Student: What surface does this binder cover?

Tutor: It covers a patch of loops, a strand and helical segments on a CHRD domain-containing protein from Cyclobacteriaceae, where hydrophobic side chains lie among aspartates. Every structure and binding outcome here is computed rather than measured.

Student: The target sequence is: MKKLLIAFLVLGSVWACTESNPDQYTGKTYEYQLYKSSDFDFTGNLTVKELTGGNLELTIDLDGVNSDSDVSFPAHLHFGNYQLQDAPIAFVLNPVSSKDLKSVTVLGQLSDGSKLSFEDFKLFDGHVKVHLANDGPDYNIILVAGDIGLSAEQSVFDPSKMAVCGKDF

The starting minibinder, 85 residues long, is: GESEEEKKRRRARRIIIMIIQAIKPMAHAIKRIFELRKELKRLKEDGDDDNEEEIKSIIRQLKQLFRMLRWLIRRFFQLIRLLQQ

The predicted pose of the binder on its target:
């Protein structure tokens, strides 16, 4: 009985570790580039997948040198493009592990009280930033950033035009 | 390539869509402000001293929503100005 339960839990854990089971996805996807924004050598990608039921799964993948220490890089969805000062946080994404260079978030209610459908996301005026730290001077160091939704196809990315966003919603 | 007139039309269309989409966050923020003010009133009328931390939390959320709404309104008018250029 214990051995069967342990095997069952191990099998369940394997399935839980692969929560991106294809049967959970509608097949609708967007991809957005996240551009190098500091002296740290990271680039990245944001993938938006529609889940069965209509919720959105946002995956951040960083390209760069990973760390043996698991430090968390904060990640935010903001209103407006990356050049706008004090752009409010629309949603706090799960932090990106410096070890795995990956973050997966199921997008929930935004700070304005709204919830984005897959089609709403394509038209959203917003951007994503991944920070070095949660606070202090390192908060202003942006590892990667990129416009998303409707803003994503505006212009060539220029890190010298990066604005510092607020820490608040 | 695309002519200058075609570029101008495409830019205008994108800005118009952004303006229309900006209305939704403003409306949602206003609705959320109304809901929090209603809950704040209920907690204050209750008179329970144990509500003090919840009251403080709602006041903080209201301040954040007012800042966000002001930013969204400025963005909305910024987009209108960009369309007129």
């Amino acid at each position: 009985m214990k051995k069967l339960l342990i095997a069952f839990l191990v099998l369940g854990s394997v399935w839980a570790c692969t929560e991106s089971n294809p049967d959970q996805y509608t097949g609708k996807t967007y991809e957005y580039q996240l551009y190098k924004s500091s002296d740290f050598d990271f680039t990245g990608n944001l993938t938006v997948k529609e889940l069965t039921g209509g919720n959105l799964e946002l995956t951040i993948d960083l390209d760069g040198v990973n760390s043996d220490s698991d430090v968390s890089f904060p990640a935010h969805l903001h209103f407006g493009n990356y050049q706008l000062q004090d752009a409010p946080i629309a949603f706090v994404l799960n932090p990106v592990s410096s070890k795995d260079l990956k973050s997966v978030t199921v997008l929930g209610q935004l700070s304005d009280g709204s919830k984005l459908s897959f089609e709403d996301f394509k038209l959203f005026d917003g951007h994503v930033k991944v920070h070095l730290a949660n606070d202090g001077p390192d908060y202003n160091i942006i590892l990667v950033a990129g416009d998303i939704g409707l803003s994503a196809e505006q212009s060539v990315f220029d890190p010298s035009k990066m604005a510092v966003c607020g820490k608040d919603f | 390539g695309e002519s200058e007139e075609e570029k101008k039309r495409r830019r205008a269309r994108r800005i118009i869509i952004m303006i229309i989409q900006a209305i939704k966050p403003m409306a949602h923020a206003i609705k959320r402000i109304f809901e929090l003010r209603k809950e704040l009133k209920r907690l204050k009328e209750d008179g329970d001293d144990d509500n003090e931390e919840e009251i403080k939390s709602i006041i903080r959320q209201l301040k954040q929503l007012f800042r966000m709404l002001r930013w969204l309104i400025r963005r909305f008018f910024q987009l209108i100005r960009l369309l007129q250029q």

On binder helix 2, M68 rests against target P88, S111 and D112, while R75 touches L84 and forms a salt bridge with D125. How does the M68F, R75D variant rank against the start?

Tutor: Far below it, with no reliable binding pose predicted. Aspartate probably repels target D125, although the bulkier F68 could also contribute.

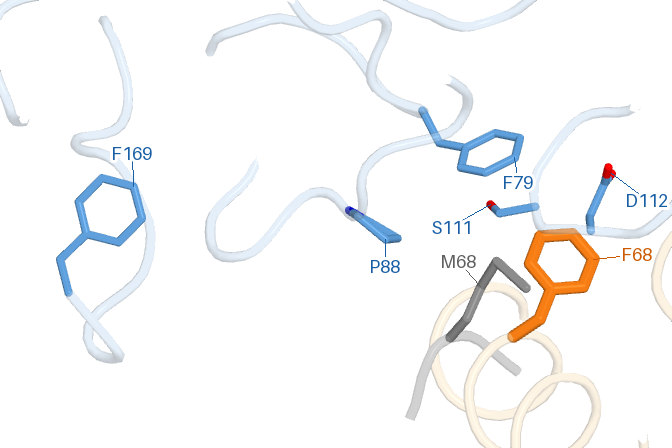
M68F is shown with the old side chain gray, the new one orange, and target F79, P88, S111, D112 and F169 blue. Dashes in these pictures mark polar contacts in a single prediction; the text follows the consensus of the predictions, so the two can differ.

Student: On binder helix 1, R14 touches target L150 and Q154, and M18 touches L150 and S151. Is a variant with R14I, M18F and M68I predicted to bind better?

Tutor: Yes, far better, and it becomes the running best. I14 keeps target Q154, F18 spans D125, L150, S151 and Q154, and I68 meets P88, S111 and F169. Binder Q64 and R67 also reach F169, and binder L65 reaches D112. The broad ring and branched isoleucines may fit more snugly, but their contributions cannot be separated.

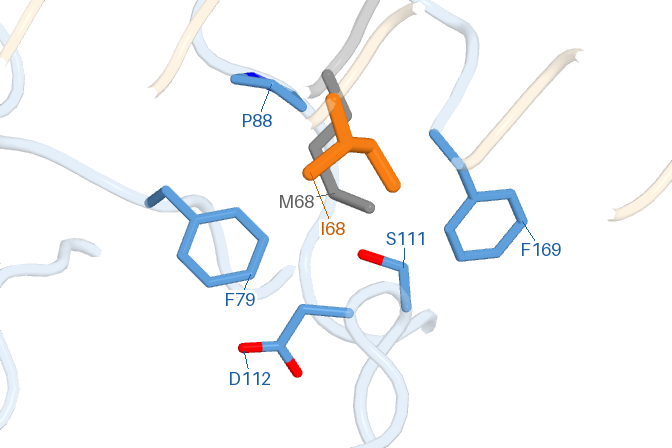
M68I is shown beside target P88, S111, D112 and F169.

Student: Binder R32 grazes target D112 and G113. Imagine R32N together with F18E and L65V, at two of those contacts. How would affinity compare?

Tutor: It is predicted to be far lower, and no convincing complex emerges. A likely cause is glutamate placing a negative charge beside target D125 while giving up the ring's contact with L150.

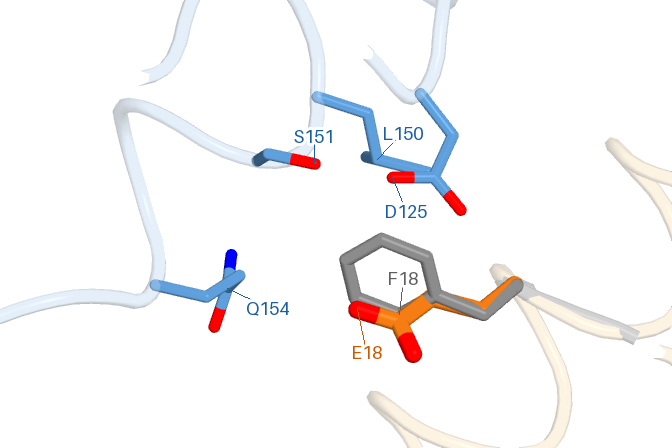
F18E is overlaid on the earlier pose, near target D125, L150, S151 and Q154.

Student: Binder K24 only brushes target D120. Does combining K24M with F18Y and R32L gain or lose affinity?

Tutor: It loses heavily in the prediction, leaving no dependable pose. Tyrosine's hydroxyl may be hard to accommodate where F18 sits, but the other changes could also be responsible.

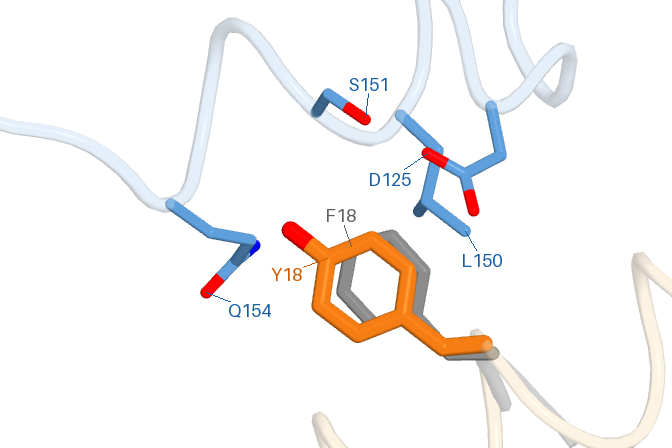
F18Y is overlaid on the earlier pose, near target D125, L150, S151 and Q154.

Student: On helix 1, H28 lies against target D112 and S114, while R42 makes no lasting contact. Where does H28S with R42E rank?

Tutor: Far above the running best in predicted binding, so both changes carry forward. S28 hydrogen-bonds to the backbone of target D112 and S114, although I68 loses F169. A small hydroxyl side chain plausibly suits this loop better than a ring. R42E could also matter, perhaps through overall charge.

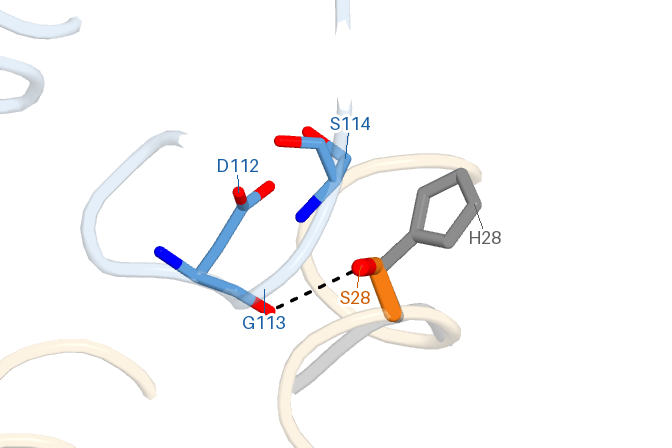
H28S is shown beside target D112, G113 and S114.

Student: Binder K24 now forms a salt bridge with target D120, and A29 shares a backbone hydrogen bond with D112. Is the K24R, S28T, A29Y variant predicted to be better?

Tutor: No, far worse, and its placement is uncertain. With the backbones so close, threonine's extra methyl or tyrosine's ring may crowd the loop.

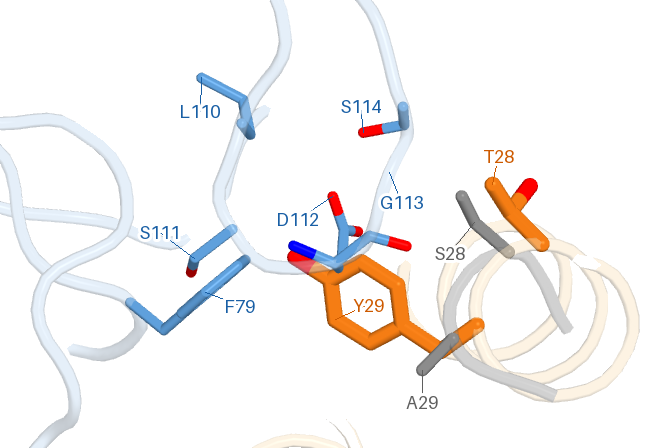
S28T and A29Y are overlaid on the earlier pose, near target F79 and L110 through S114.

Student: Suppose F18M replaces the ring beside target L150, K24M the lysine beside D120, and L65V the leucine beside D112. What happens to affinity?

Tutor: It is expected to fall sharply. M18 retains target D125 and L150 but not S151 or Q154, M24 loses the salt bridge, and V65 merely skims S111. Binder W71 also loses its hydrogen bond to the backbone of target Q85. Several weakened contacts probably add up.

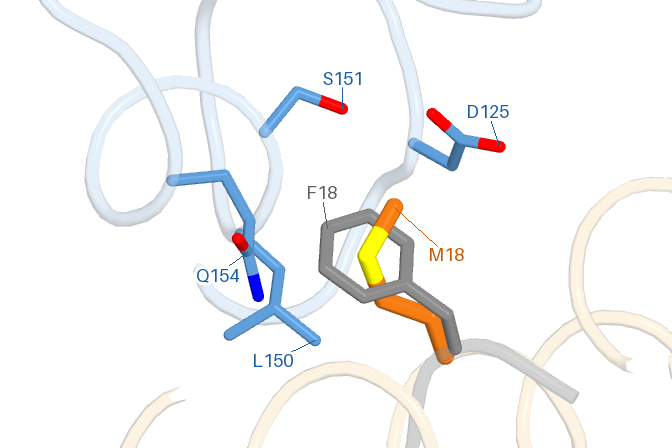
F18M is shown beside target D125, L150, S151 and Q154.

Student: On helix 2, W71 nestles among target F79, L84, D86, A87 and P88, hydrogen-bonding to the Q85 and D86 backbone. Binder R32 touches G113, and R75 still pairs with D125. Do R32K, W71T and R75K together gain or lose affinity?

Tutor: They lose a great deal of predicted affinity, with no trustworthy pose. Threonine probably leaves much of tryptophan's space empty, and lysine may not reproduce arginine's geometry despite keeping its charge.

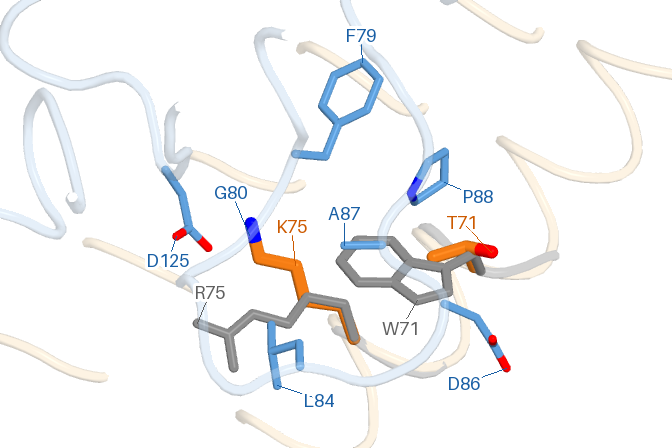
W71T and R75K are overlaid on the earlier pose, near target F79, L84, P88 and D125.

Student: Binder Q21 leans on target L123. Is Q21I with W71F predicted to make a better binder?

Tutor: No, a far worse one, without a settled pose. Phenylalanine is aromatic but smaller than tryptophan, and it lacks the ring NH that can donate a hydrogen bond. That may explain the loss, though Q21I also removes a polar group.

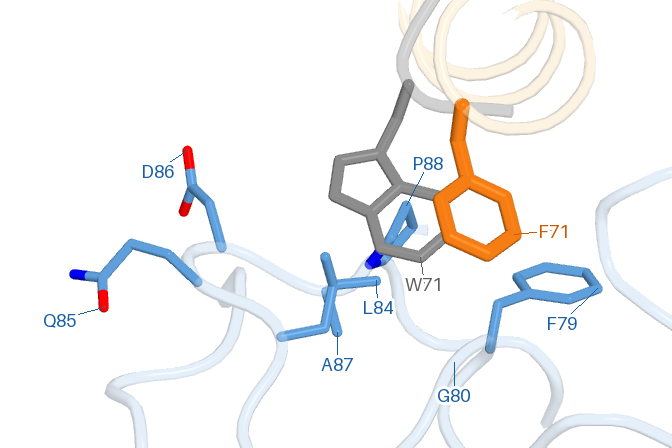
W71F is shown among target F79, G80 and L84 through P88.

Student: Binder R67 currently has no stable contact. How would affinity compare with R67H plus F18L and R75E, which both replace neighbours of target D125?

Tutor: It is modelled as far lower, with no reliable arrangement of the partners. Glutamate probably turns the attraction to D125 into repulsion, and leucine may cover less surface than phenylalanine.

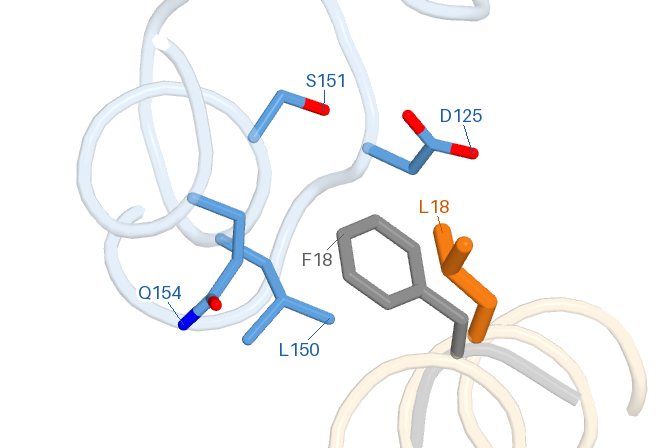
F18L is overlaid on the earlier pose, near target D125, L150, S151 and Q154.

Student: On helix 1, P25 lightly touches target F79 and D112, A29 has its backbone bond to D112, and R32 meets G113. Does the P25S, A29V, R32L variant gain or lose?

Tutor: It gains predicted affinity and becomes the running best. S25 hydrogen-bonds to target D112, V29 rests against it, and L32 just grazes the loop. Binder Q21 trades its packing for hydrogen bonds to the L123 and D125 backbone, and I14 reaches L150. Meanwhile F18 loses Q154 and S28 packs less against D112. Replacing proline may relax the helix while adding a hydrogen bond donor, but no change is tested alone.

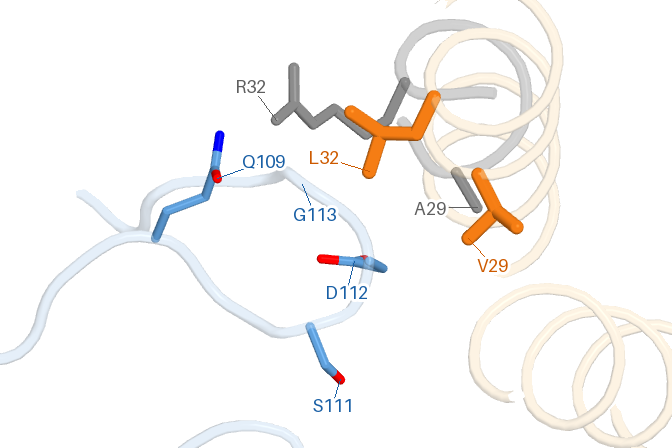
R32L and A29V are shown beside target Q109, S111, D112 and G113.

Student: Binder F18 now covers target D125 and L150, and R75 keeps L84 and D125. How does a variant with F18I, L32F and R75N rank?

Tutor: Far below the running best in the predictions. I18 keeps both neighbours and F32 touches target G113, but N75 loses the salt bridge and scarcely reaches L84. Binder Q21 loses its backbone bonds, and W71 loses contact with target G80. The short, neutral asparagine is a plausible cause.

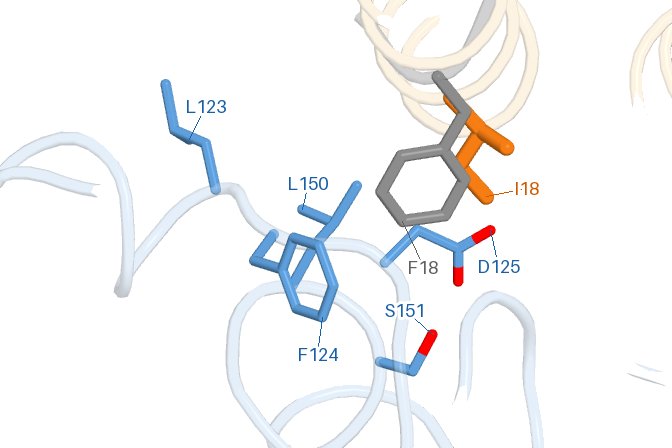
F18I is shown beside target L123, F124, D125, L150 and S151.

Student: Binder I17 sits against target L150, while Q64 and Q78 brush S111 and L84 respectively. Is the I17N, Q64N, Q78H variant predicted to be better?

Tutor: No, worse. N17 still touches target L150, while N64 and H78 make no lasting contact. A polar amide is probably a poorer partner for leucine than isoleucine is.

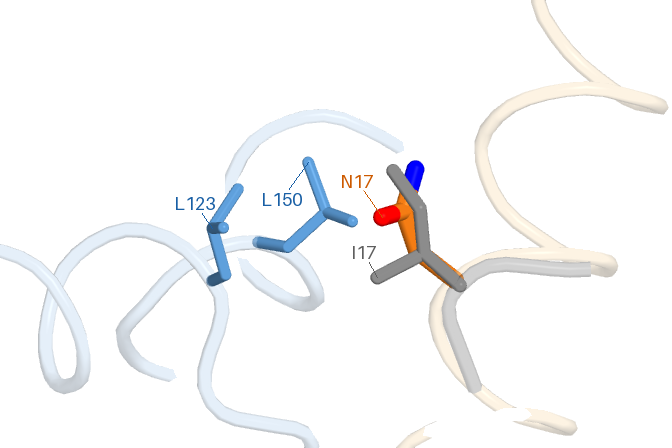
I17N is shown beside target L123 and L150.

Student: Imagine I17L and F18V, both at contacts with target L150, together with I68M, where isoleucine meets P88 and S111. How would affinity compare?

Tutor: It is predicted to be far lower. L17 and V18 both lose target L150, and binder Q21 loses its bond to L123. M68 touches more of the target, adding F79, D112 and F169, and W71 gains a bond to the D86 backbone. Those additions apparently cannot offset the losses along helix 1.

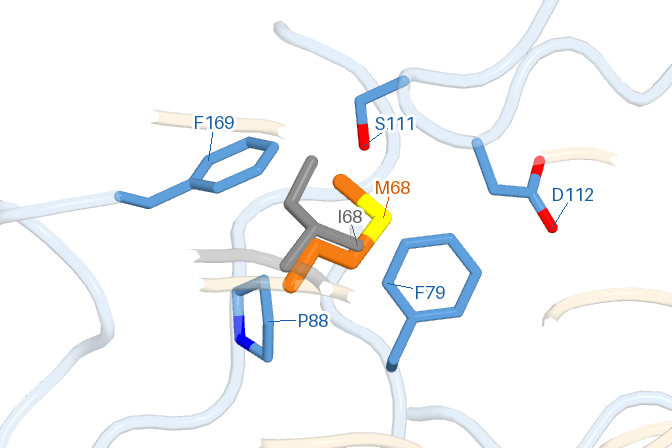
I68M is shown beside target F79, P88, S111, D112 and F169.

Student: Binder V29 touches target D112, and R74 skims D86. Does V29I with R74L gain or lose affinity?

Tutor: Neither; predicted affinity is about the same, so the running best stays. I29 keeps the D112 contact, and L74 has no steady partner. This suggests that position 29 has room for a little more bulk and that R74 contributes little.

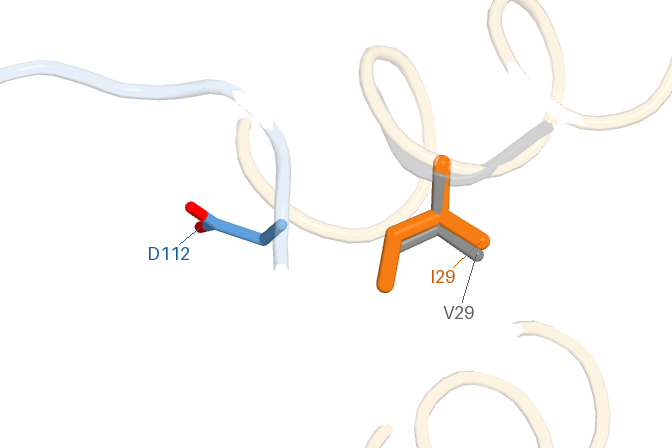
V29I is shown beside target D112, with the old binder overlaid on the new pose.

Student: Binder I14 touches target L150 and Q154, Q21 bonds to the L123 and D125 backbone, and S25 bonds to D112. Where does the I14Y, Q21Y, S25H variant rank?

Tutor: Far below the running best in computed binding. Y14 keeps its neighbours and adds a hydrogen bond to target E153, while H25 bonds to D112 and touches F79. Y21, however, loses the backbone bonds and hardly reaches L123, which may outweigh those gains.

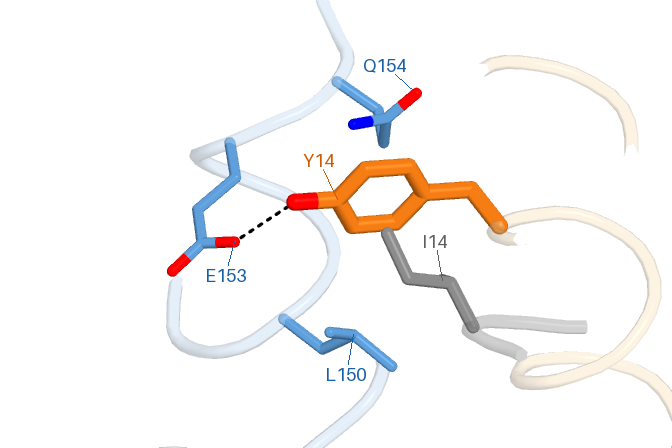
I14Y is shown beside target L150, E153 and Q154.

Student: Which design is best overall?

Tutor: The one carrying R14I, M18F, P25S, H28S, A29V, R32L, R42E and M68I. It is predicted to bind far better than the start, with a confidently modelled interface.

Its sequence is: GESEEEKKRRRARIIIIFIIQAIKSMASVIKLIFELRKELKELKEDGDDDNEEEIKSIIRQLKQLFRILRWLIRRFFQLIRLLQQ

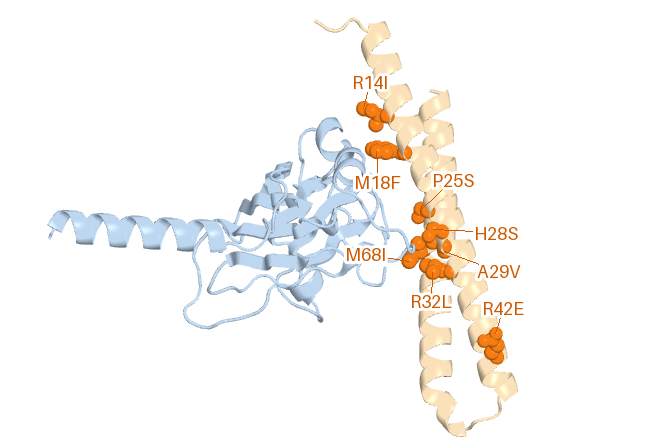
The final complex shows the target pale blue and the binder pale orange, with side chains that differ from the start as orange spheres.

Student: What does this target want from a binder?

Tutor: On helix 2, the predictions favor W71 filling the site between target F79 and P88 and bonding to the Q85 backbone, R75 pairing with D125, and I68 against P88 and S111. On helix 1, they favor hydrophobic I14, I17 and F18 around target L150, the Q21 amide bonding to the L123 and D125 backbone, and small hydroxyl side chains at 25 and 28 beside D112. Valine or isoleucine suits position 29.

Because the changes come in groups, each preference is an inference. The predictions argue against acidic residues facing target D125, smaller replacements for binder W71, a polar residue at 17, and giving up F18 or Q21, even when new contacts appear elsewhere.